# Side-chain replacements in a minibinder against FliT

The target is the flagellar protein FliT from Nitrincola.

Target sequence: MTLMSLAEKLSDLTRQALSYTDARDWAALELLQNEREKLLLQLRDHISERPVQSEQESLRLAEILNQIKDADQGMSQRIERLKAELLDENHDLKKGQRMQKAYKPLG

Starting binder sequence: MSVANTEGLSKEELAEYYDWLVRRLRASKNPPEEIVIMLRLGIAERAGDEEATAALRRALERVRQ

Co-folded model of the target and the binder:
Amino acid sequence: MTLMSLAEKLSDLTRQALSYTDARDWAALELLQNEREKLLLQLRDHISERPVQSEQESLRLAEILNQIKDADQGMSQRIERLKAELLDENHDLKKGQRMQKAYKPLG
Amino acid sequence: MSVANTEGLSKEELAEYYDWLVRRLRASKNPPEEIVIMLRLGIAERAGDEEATAALRRALERVRQ
Repeated sequence: MTLMSLAEKLSDLTRQALSYTDARDWAALELLQNEREKLLLQLRDHISERPVQSEQESLRLAEILNQIKDADQGMSQRIERLKAELLDENHDLKKGQRMQKAYKPLG
Repeated sequence: MSVANTEGLSKEELAEYYDWLVRRLRASKNPPEEIVIMLRLGIAERAGDEEATAALRRALERVRQ
């Protein structure tokens, strides 16, 4: 695959991963994550072998990769909230505001 | 490792599964950060920006550890 086609595929898979996270379809998310990890390694290897010469292409790729990083953080935060809700179900509603920030991810 | 079937998991088991899933998404050696640094390094090198080049090389070493 070409460099930009790898990046475009990664972007498409990332949008699908966000959708599966919203739907709580964890099996689909796992399969997409397996593919995203493979494509990320291919992208890295491609750039290592053939450094990007165009500043415009470099900036476009960096933008796509930063969007992927942001999406990964968003999905992680959502899953961490699901975990916190699972472990603290009835206690939060009784206390109202018992440290809304305490449910923020520990990491 | 796992293709999810979360039916029948206890709360503790599901919480552990969520932890594992987050670790997959947050892998400390996730290539996107490394790749962004590699791209920025190329730009700095072509521009002859020696200070940025040195800083980005240090950042690259750090992310690869």

All structures and binding effects described here are computed predictions, and none has been measured.

## The central helix and N-terminal loop

Step 1 changes the starting binder, the first parent, by Y to G at position 18 and R to Y at position 26. Y18 lies against target W26, I79, L82 and K83, and R26 forms a salt bridge with target E80. Predicted affinity is essentially unchanged, and the parent stays. G18 keeps little contact, while Y26 hydrogen-bonds to target D72 and binder L14 reaches target W26, which may compensate.

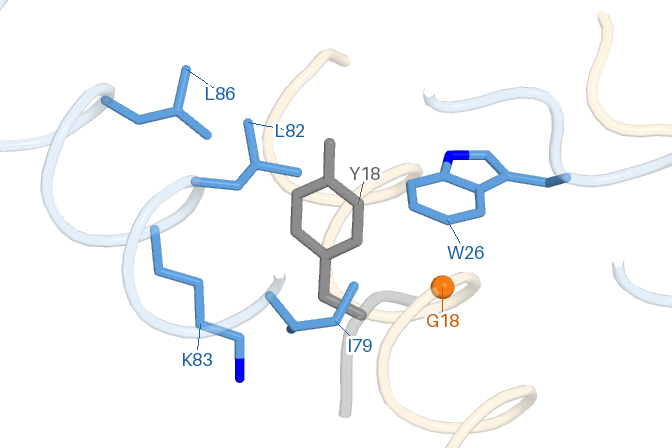
Y to G at position 18 near target W26, I79, L82 and K83, with the old side chain gray, the new one orange and target residues blue. These views use one predicted model apiece and draw its polar contacts as dashes; the text goes by what most predictions agree on, which may be fewer bonds.

Step 2 makes S to I at position 2 and T to L at position 6, loop residues that graze target E30 and W26, respectively. The calculation has no preference, so neither is kept. I2 meets target E30 and L31, and L6 meets target W26, but these loop contacts apparently add little.

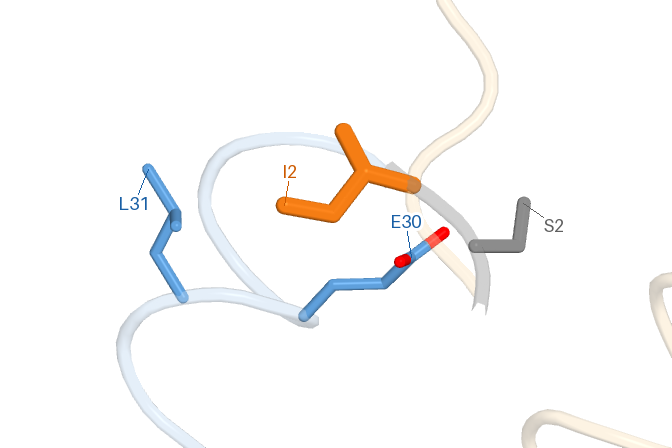
S to I at position 2, beside target E30 and L31.

Step 3 combines R to N at position 24 with I to Q at position 43. R24 touches target Q33, hydrogen-bonds to N34 and pairs with E37; I43 touches target E55, S58 and L59. Predicted affinity holds level and the parent remains. N24 bonds to target Q33 through its backbone, while binder Q43 and R46 engage target E55, possibly offsetting the lost salt bridge.

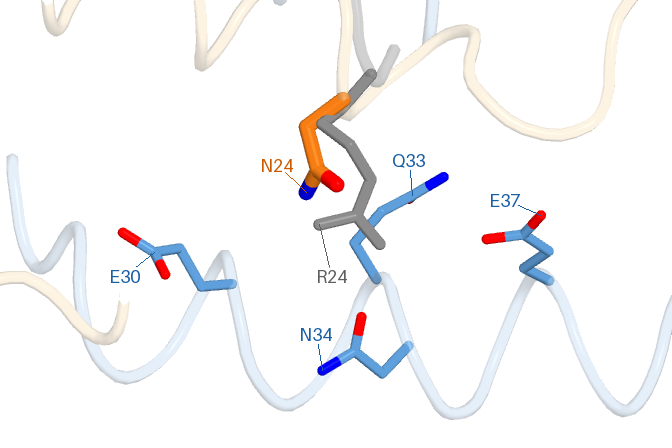
R to N at position 24, with target Q33, N34 and E37.

Step 4 introduces R to N at position 26, the partner of target E80, and E to D at position 33, which grazes target K69. No change in affinity is expected, and the parent stays. N26 loses its salt bridge as D33 forms one with target K69, plausibly an even trade.

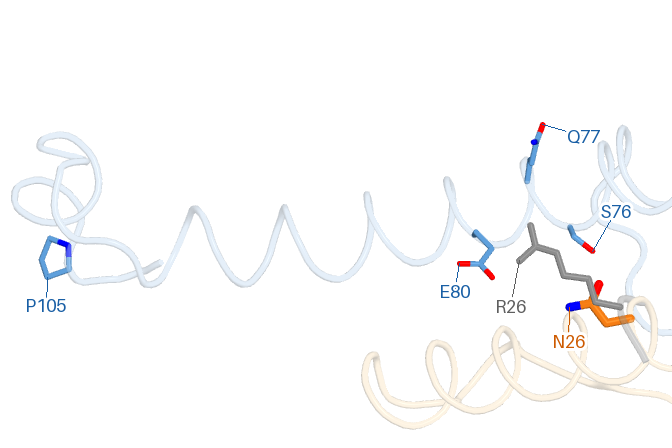
R to N at position 26, near target S76 and E80.

## The hydrophobic surface around target R44 and L65

Step 5 makes A to H at position 4, which touches target A27, and L to W at position 39, which sits among target I47, V52, S58, L61 and A62. The pair is disfavored by the calculation. H4 hydrogen-bonds to target E30 and W39 to target S58, while binder I43 loses contacts. Tryptophan keeps the same neighbors but may be too bulky to fit them well.

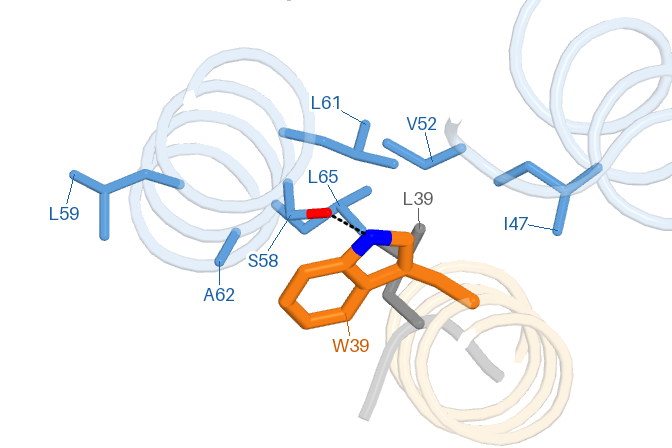
L to W at position 39, among target I47, V52, S58, L61 and A62.

Step 6 brings A to D at position 4, I to V at position 35 and V to A at position 36. A4 touches target A27, I35 touches target L43, R44 and L65, and V36 also meets L65. Predicted affinity decreases. V35 no longer reaches target L43, and D4 and A36 make only marginal contact, suggesting that shorter side chains cover this hydrophobic surface poorly.

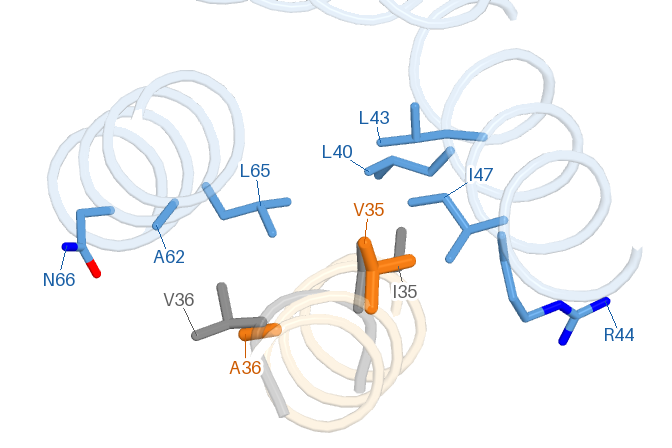
I to V at position 35 and V to A at position 36, near target L43, R44 and L65.

Step 7 pairs E to R at position 16, which has no stable target contact, with P to A at position 32, which rests on target L40 and K69. Predicted affinity increases, and this design becomes the parent. R16 stays off the interface and A32 only brushes it, but binder P31 gains target L41 and binder R64 bonds to target S48. Removing a proline may relax the helix, although neither replacement is tested alone.

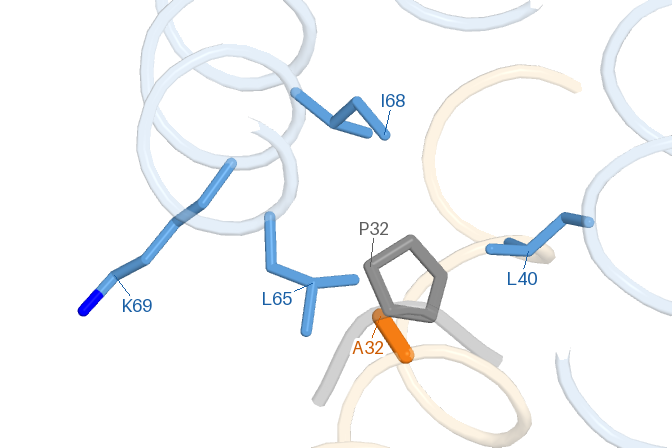
P to A at position 32, with target L40, L65 and K69.

Step 8 makes L to F at position 14, E to Y at position 34 and M to K at position 38. L14 touches target L86, E34 forms a salt bridge with target R44, and M38 covers target R44, I47 and S48. The set is expected to reduce affinity. F14 adds target W26 and Y34 bonds to target S48, but the salt bridge disappears and K38 retains only target I47. Losing an acid and adding a base beside an arginine is probably costly.

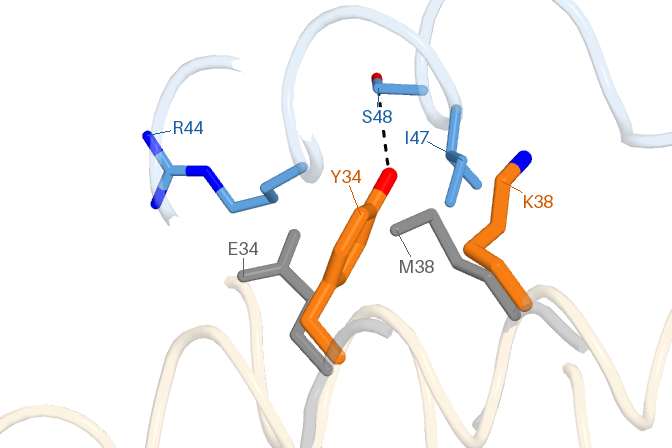
M to K at position 38 and E to Y at position 34, facing target R44, I47 and S48.

## The face bearing target W26, Q33 and K83

Step 9 introduces A to K at position 15, which touches target K83 and L87, and Y to F at position 18, which touches target W26, I79, L82 and K83. The calculation is indifferent, and the parent stays. K15 retains target L87 and F18 keeps most of the ring's contacts, so the hydroxyl appears dispensable.

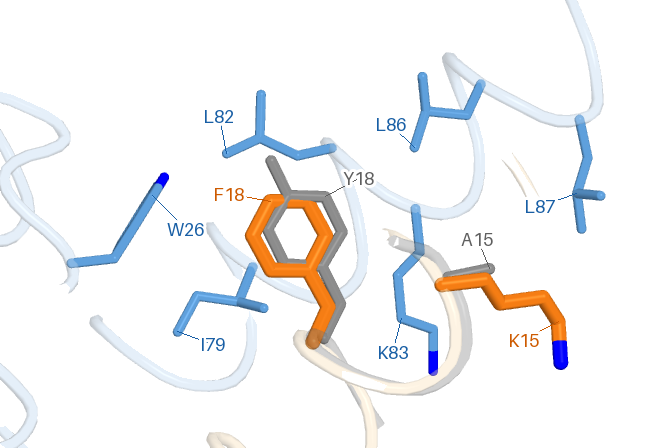
Y to F at position 18 and A to K at position 15, near target W26, I79, K83 and L87.

Step 10 makes L to K at position 21 and R to F at position 24. L21 nestles against target W26, L29 and I79, while R24 engages target Q33, N34 and E37. Predicted affinity decreases sharply. K21 leaves the hydrophobic patch, F24 retains only target Q33, and binder Y17 loses target E30. A charge at a nonpolar site and a nonpolar ring at a polar one may both contribute.

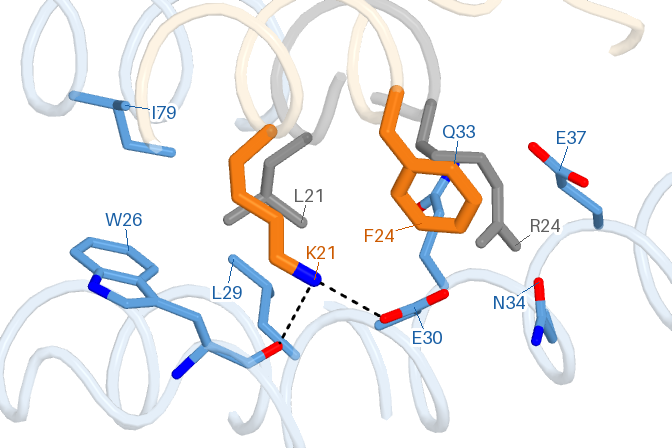
R to F at position 24 and L to K at position 21, with target W26, L29, Q33, E37 and I79.

Step 11 combines M to F at position 1, which grazes target E30, with R to A at position 24, the partner of target Q33, N34 and E37. The calculation disfavors the pair. F1 has no stable contact, and A24 keeps only a backbone bond to target Q33. Asparagine lost similar contacts without penalty in step 3, so either its polarity or the accompanying replacement may have helped there.

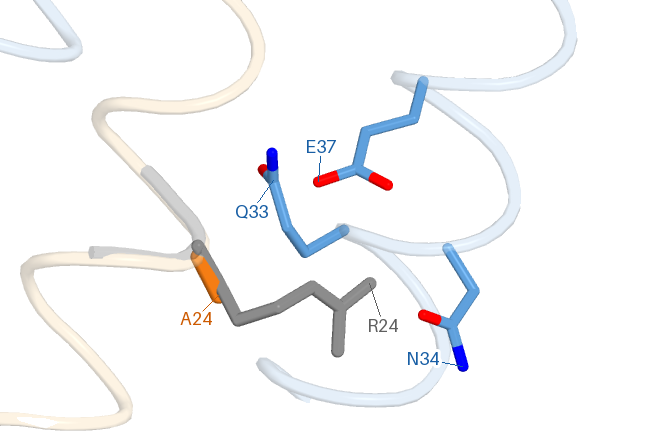
R to A at position 24, beside target Q33, N34 and E37.

Step 12 makes M to F at position 1, Y to P at position 18 and D to R at position 19. M1 grazes target E30, Y18 covers the patch around target W26 and I79, and D19 pairs with target K83. These replacements are expected to reduce affinity. The binder shifts, P18 touches only target I79, and F1 and R19 lack stable contacts. Since glycine was tolerated at position 18, helix distortion by proline or the charge reversal is a likelier cause than loss of the ring.

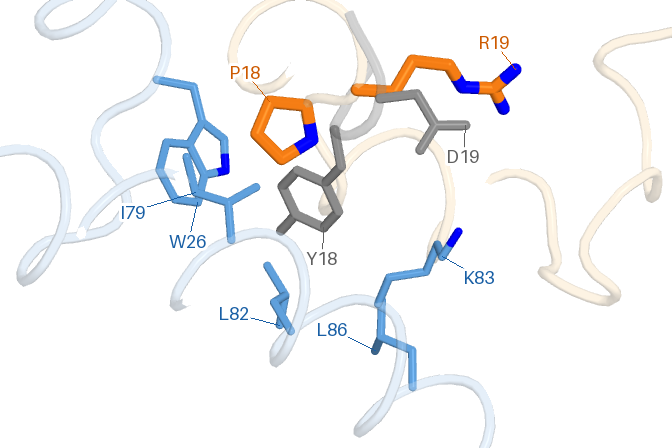
Y to P at position 18 and D to R at position 19, near target W26, I79 and K83.

## The region around target L40, R44 and K69

Step 13 introduces P to V at position 31, I to V at position 43 and A to S at position 47. P31 rests on target L40 and L41; the other two have no stable contact in this parent. The set is favored by the calculation and becomes the parent. V31 keeps both leucines, V43 touches target E55, and S47 remains free. The helix may benefit from losing another proline while keeping its hydrophobic contacts.

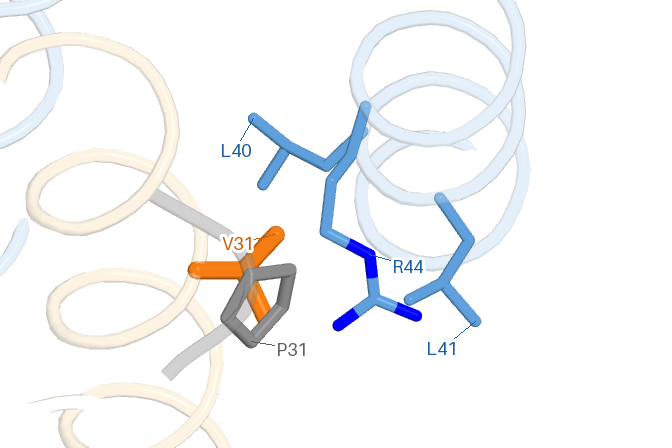
P to V at position 31, with target L40, L41 and R44.

Step 14 makes D to P at position 19 and E to K at position 34, the salt-bridge partners of target K83 and R44, respectively. Predicted affinity decreases. Both bridges vanish and K34 places a positive charge near target R44, so repulsion and a helical proline are both plausible causes.

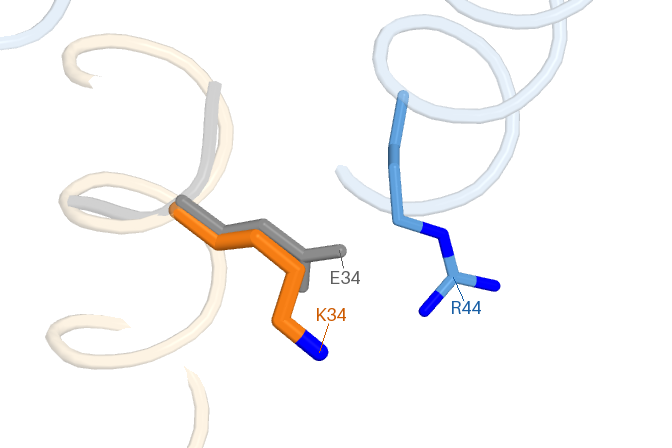
E to K at position 34, beside target R44.

Step 15 pairs T to Y at position 6, which grazes target W26, with E to W at position 34, the partner of target R44. This combination is disfavored by the calculation. Y6 lies against target W26 and W34 against target R44, but aromatic contact seemingly cannot substitute for the negative charge.

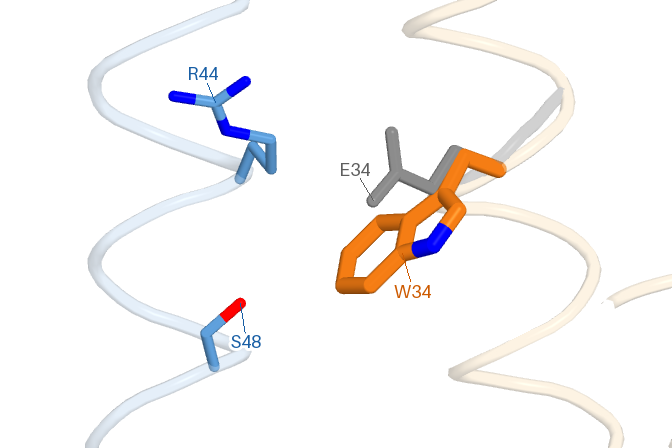
E to W at position 34, near target R44 and S48.

Step 16 makes V to R at position 31, V to I at position 43 and S to A at position 47. V31 touches target L40 and L41, V43 touches target E55, and S47 is free. Predicted affinity is about the same, and the parent stays. R31 retains both leucines despite approaching the like charge of target R44, and I43 adds target S58 and L59. With positions 43 and 47 reverted, this suggests that proline removal drove the gain in step 13.

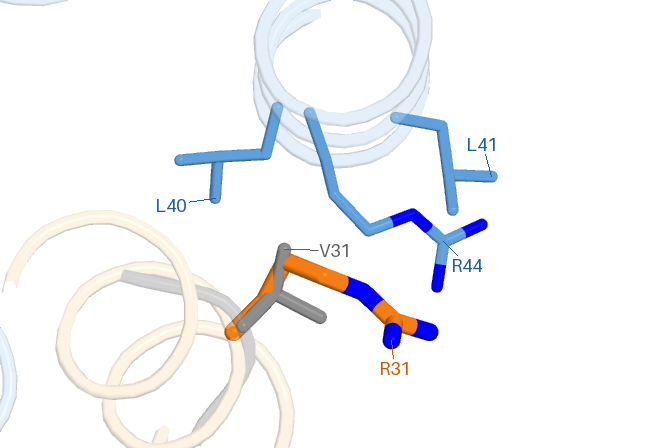
V to R at position 31, facing target L40, L41 and R44.

Step 17 brings A to Q at position 32, E to P at position 34 and I to V at position 35. A32 touches target K69, E34 pairs with target R44, and I35 touches target L43, R44 and L65. Reduced affinity is expected. Q32 gains hydrogen bonds to target D72 and the K69 backbone, but P34 loses contact and V35 again misses target L43. Those losses and the added proline probably outweigh the new bonds.

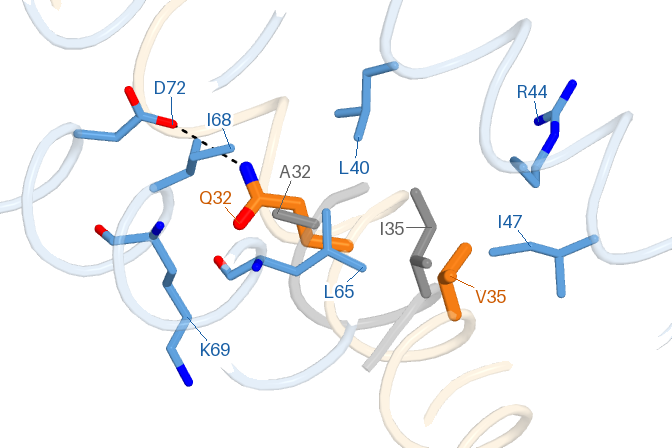
A to Q at position 32 and I to V at position 35, with target R44, L65, K69 and D72.

Step 18 makes L to E at position 14, A to S at position 32 and R to L at position 40. The old residues touch target L86, K69 and, faintly, N66, respectively. The calculation shows no clear difference, so the parent remains. E14 and S32 keep the same partners and L40 only skims target L59 and A62, suggesting tolerant positions.

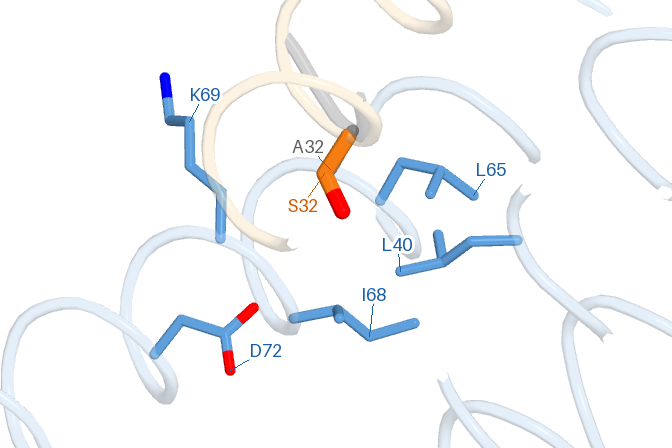
A to S at position 32, near target L40 and K69.

Step 19 combines A to S at position 4, whose backbone bonds to target E30, with E to D at position 34, the partner of target R44. Predicted affinity hardly moves, and neither is kept. S4 only brushes target A27, and D34 touches target R44 without a salt bridge, so a nearby negative charge may suffice.

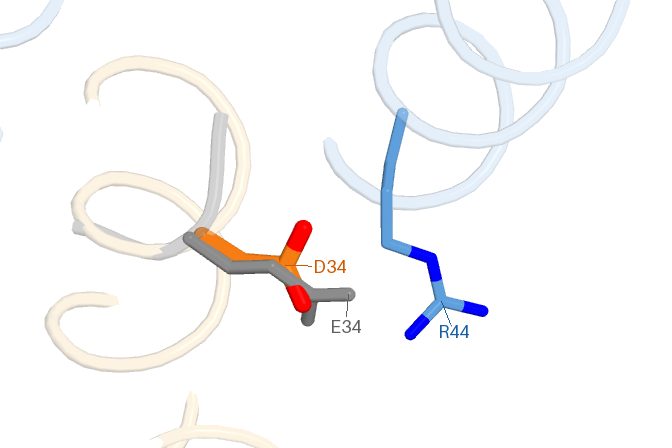
E to D at position 34, beside target R44.

## The whole interface

The best design comes from step 13. It carries E to R at position 16, P to V at position 31, P to A at position 32, I to V at position 43 and A to S at position 47. The calculation strongly favors it over the start and models its interface with confidence.

Final binder sequence: MSVANTEGLSKEELARYYDWLVRRLRASKNVAEEIVIMLRLGVAERSGDEEATAALRRALERVRQ

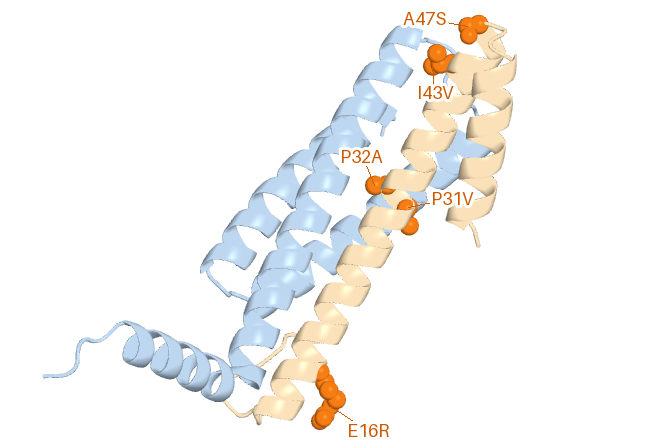
The final complex, with the target pale blue, the binder pale orange and side chains that differ from the start as orange spheres.

Because every step combines replacements, the preferences of single positions are inferences. The predictions favor a helix free of proline at binder positions 31 and 32, with position 31 still covering target L40 and L41. They favor aliphatic side chains of suitable size at the hydrophobic sites: L21 against target W26 and I79, I35 and V36 around target L65, and L39 among target I47, V52 and L61. Around these, they favor an acid at position 34 and methionine at position 38 beside target R44, D19 opposite target K83, and a polar residue such as arginine at position 24 near target Q33 and E37.

Binder position 18 tolerates phenylalanine or glycine despite the broad contact of its tyrosine, and extra contacts from the N-terminal loop bring no evident predicted gain. The calculation argues against new helical prolines, positive charge at positions 19, 21, 34 or 38, shorter side chains at positions 35 and 36, and a bulky ring at position 39.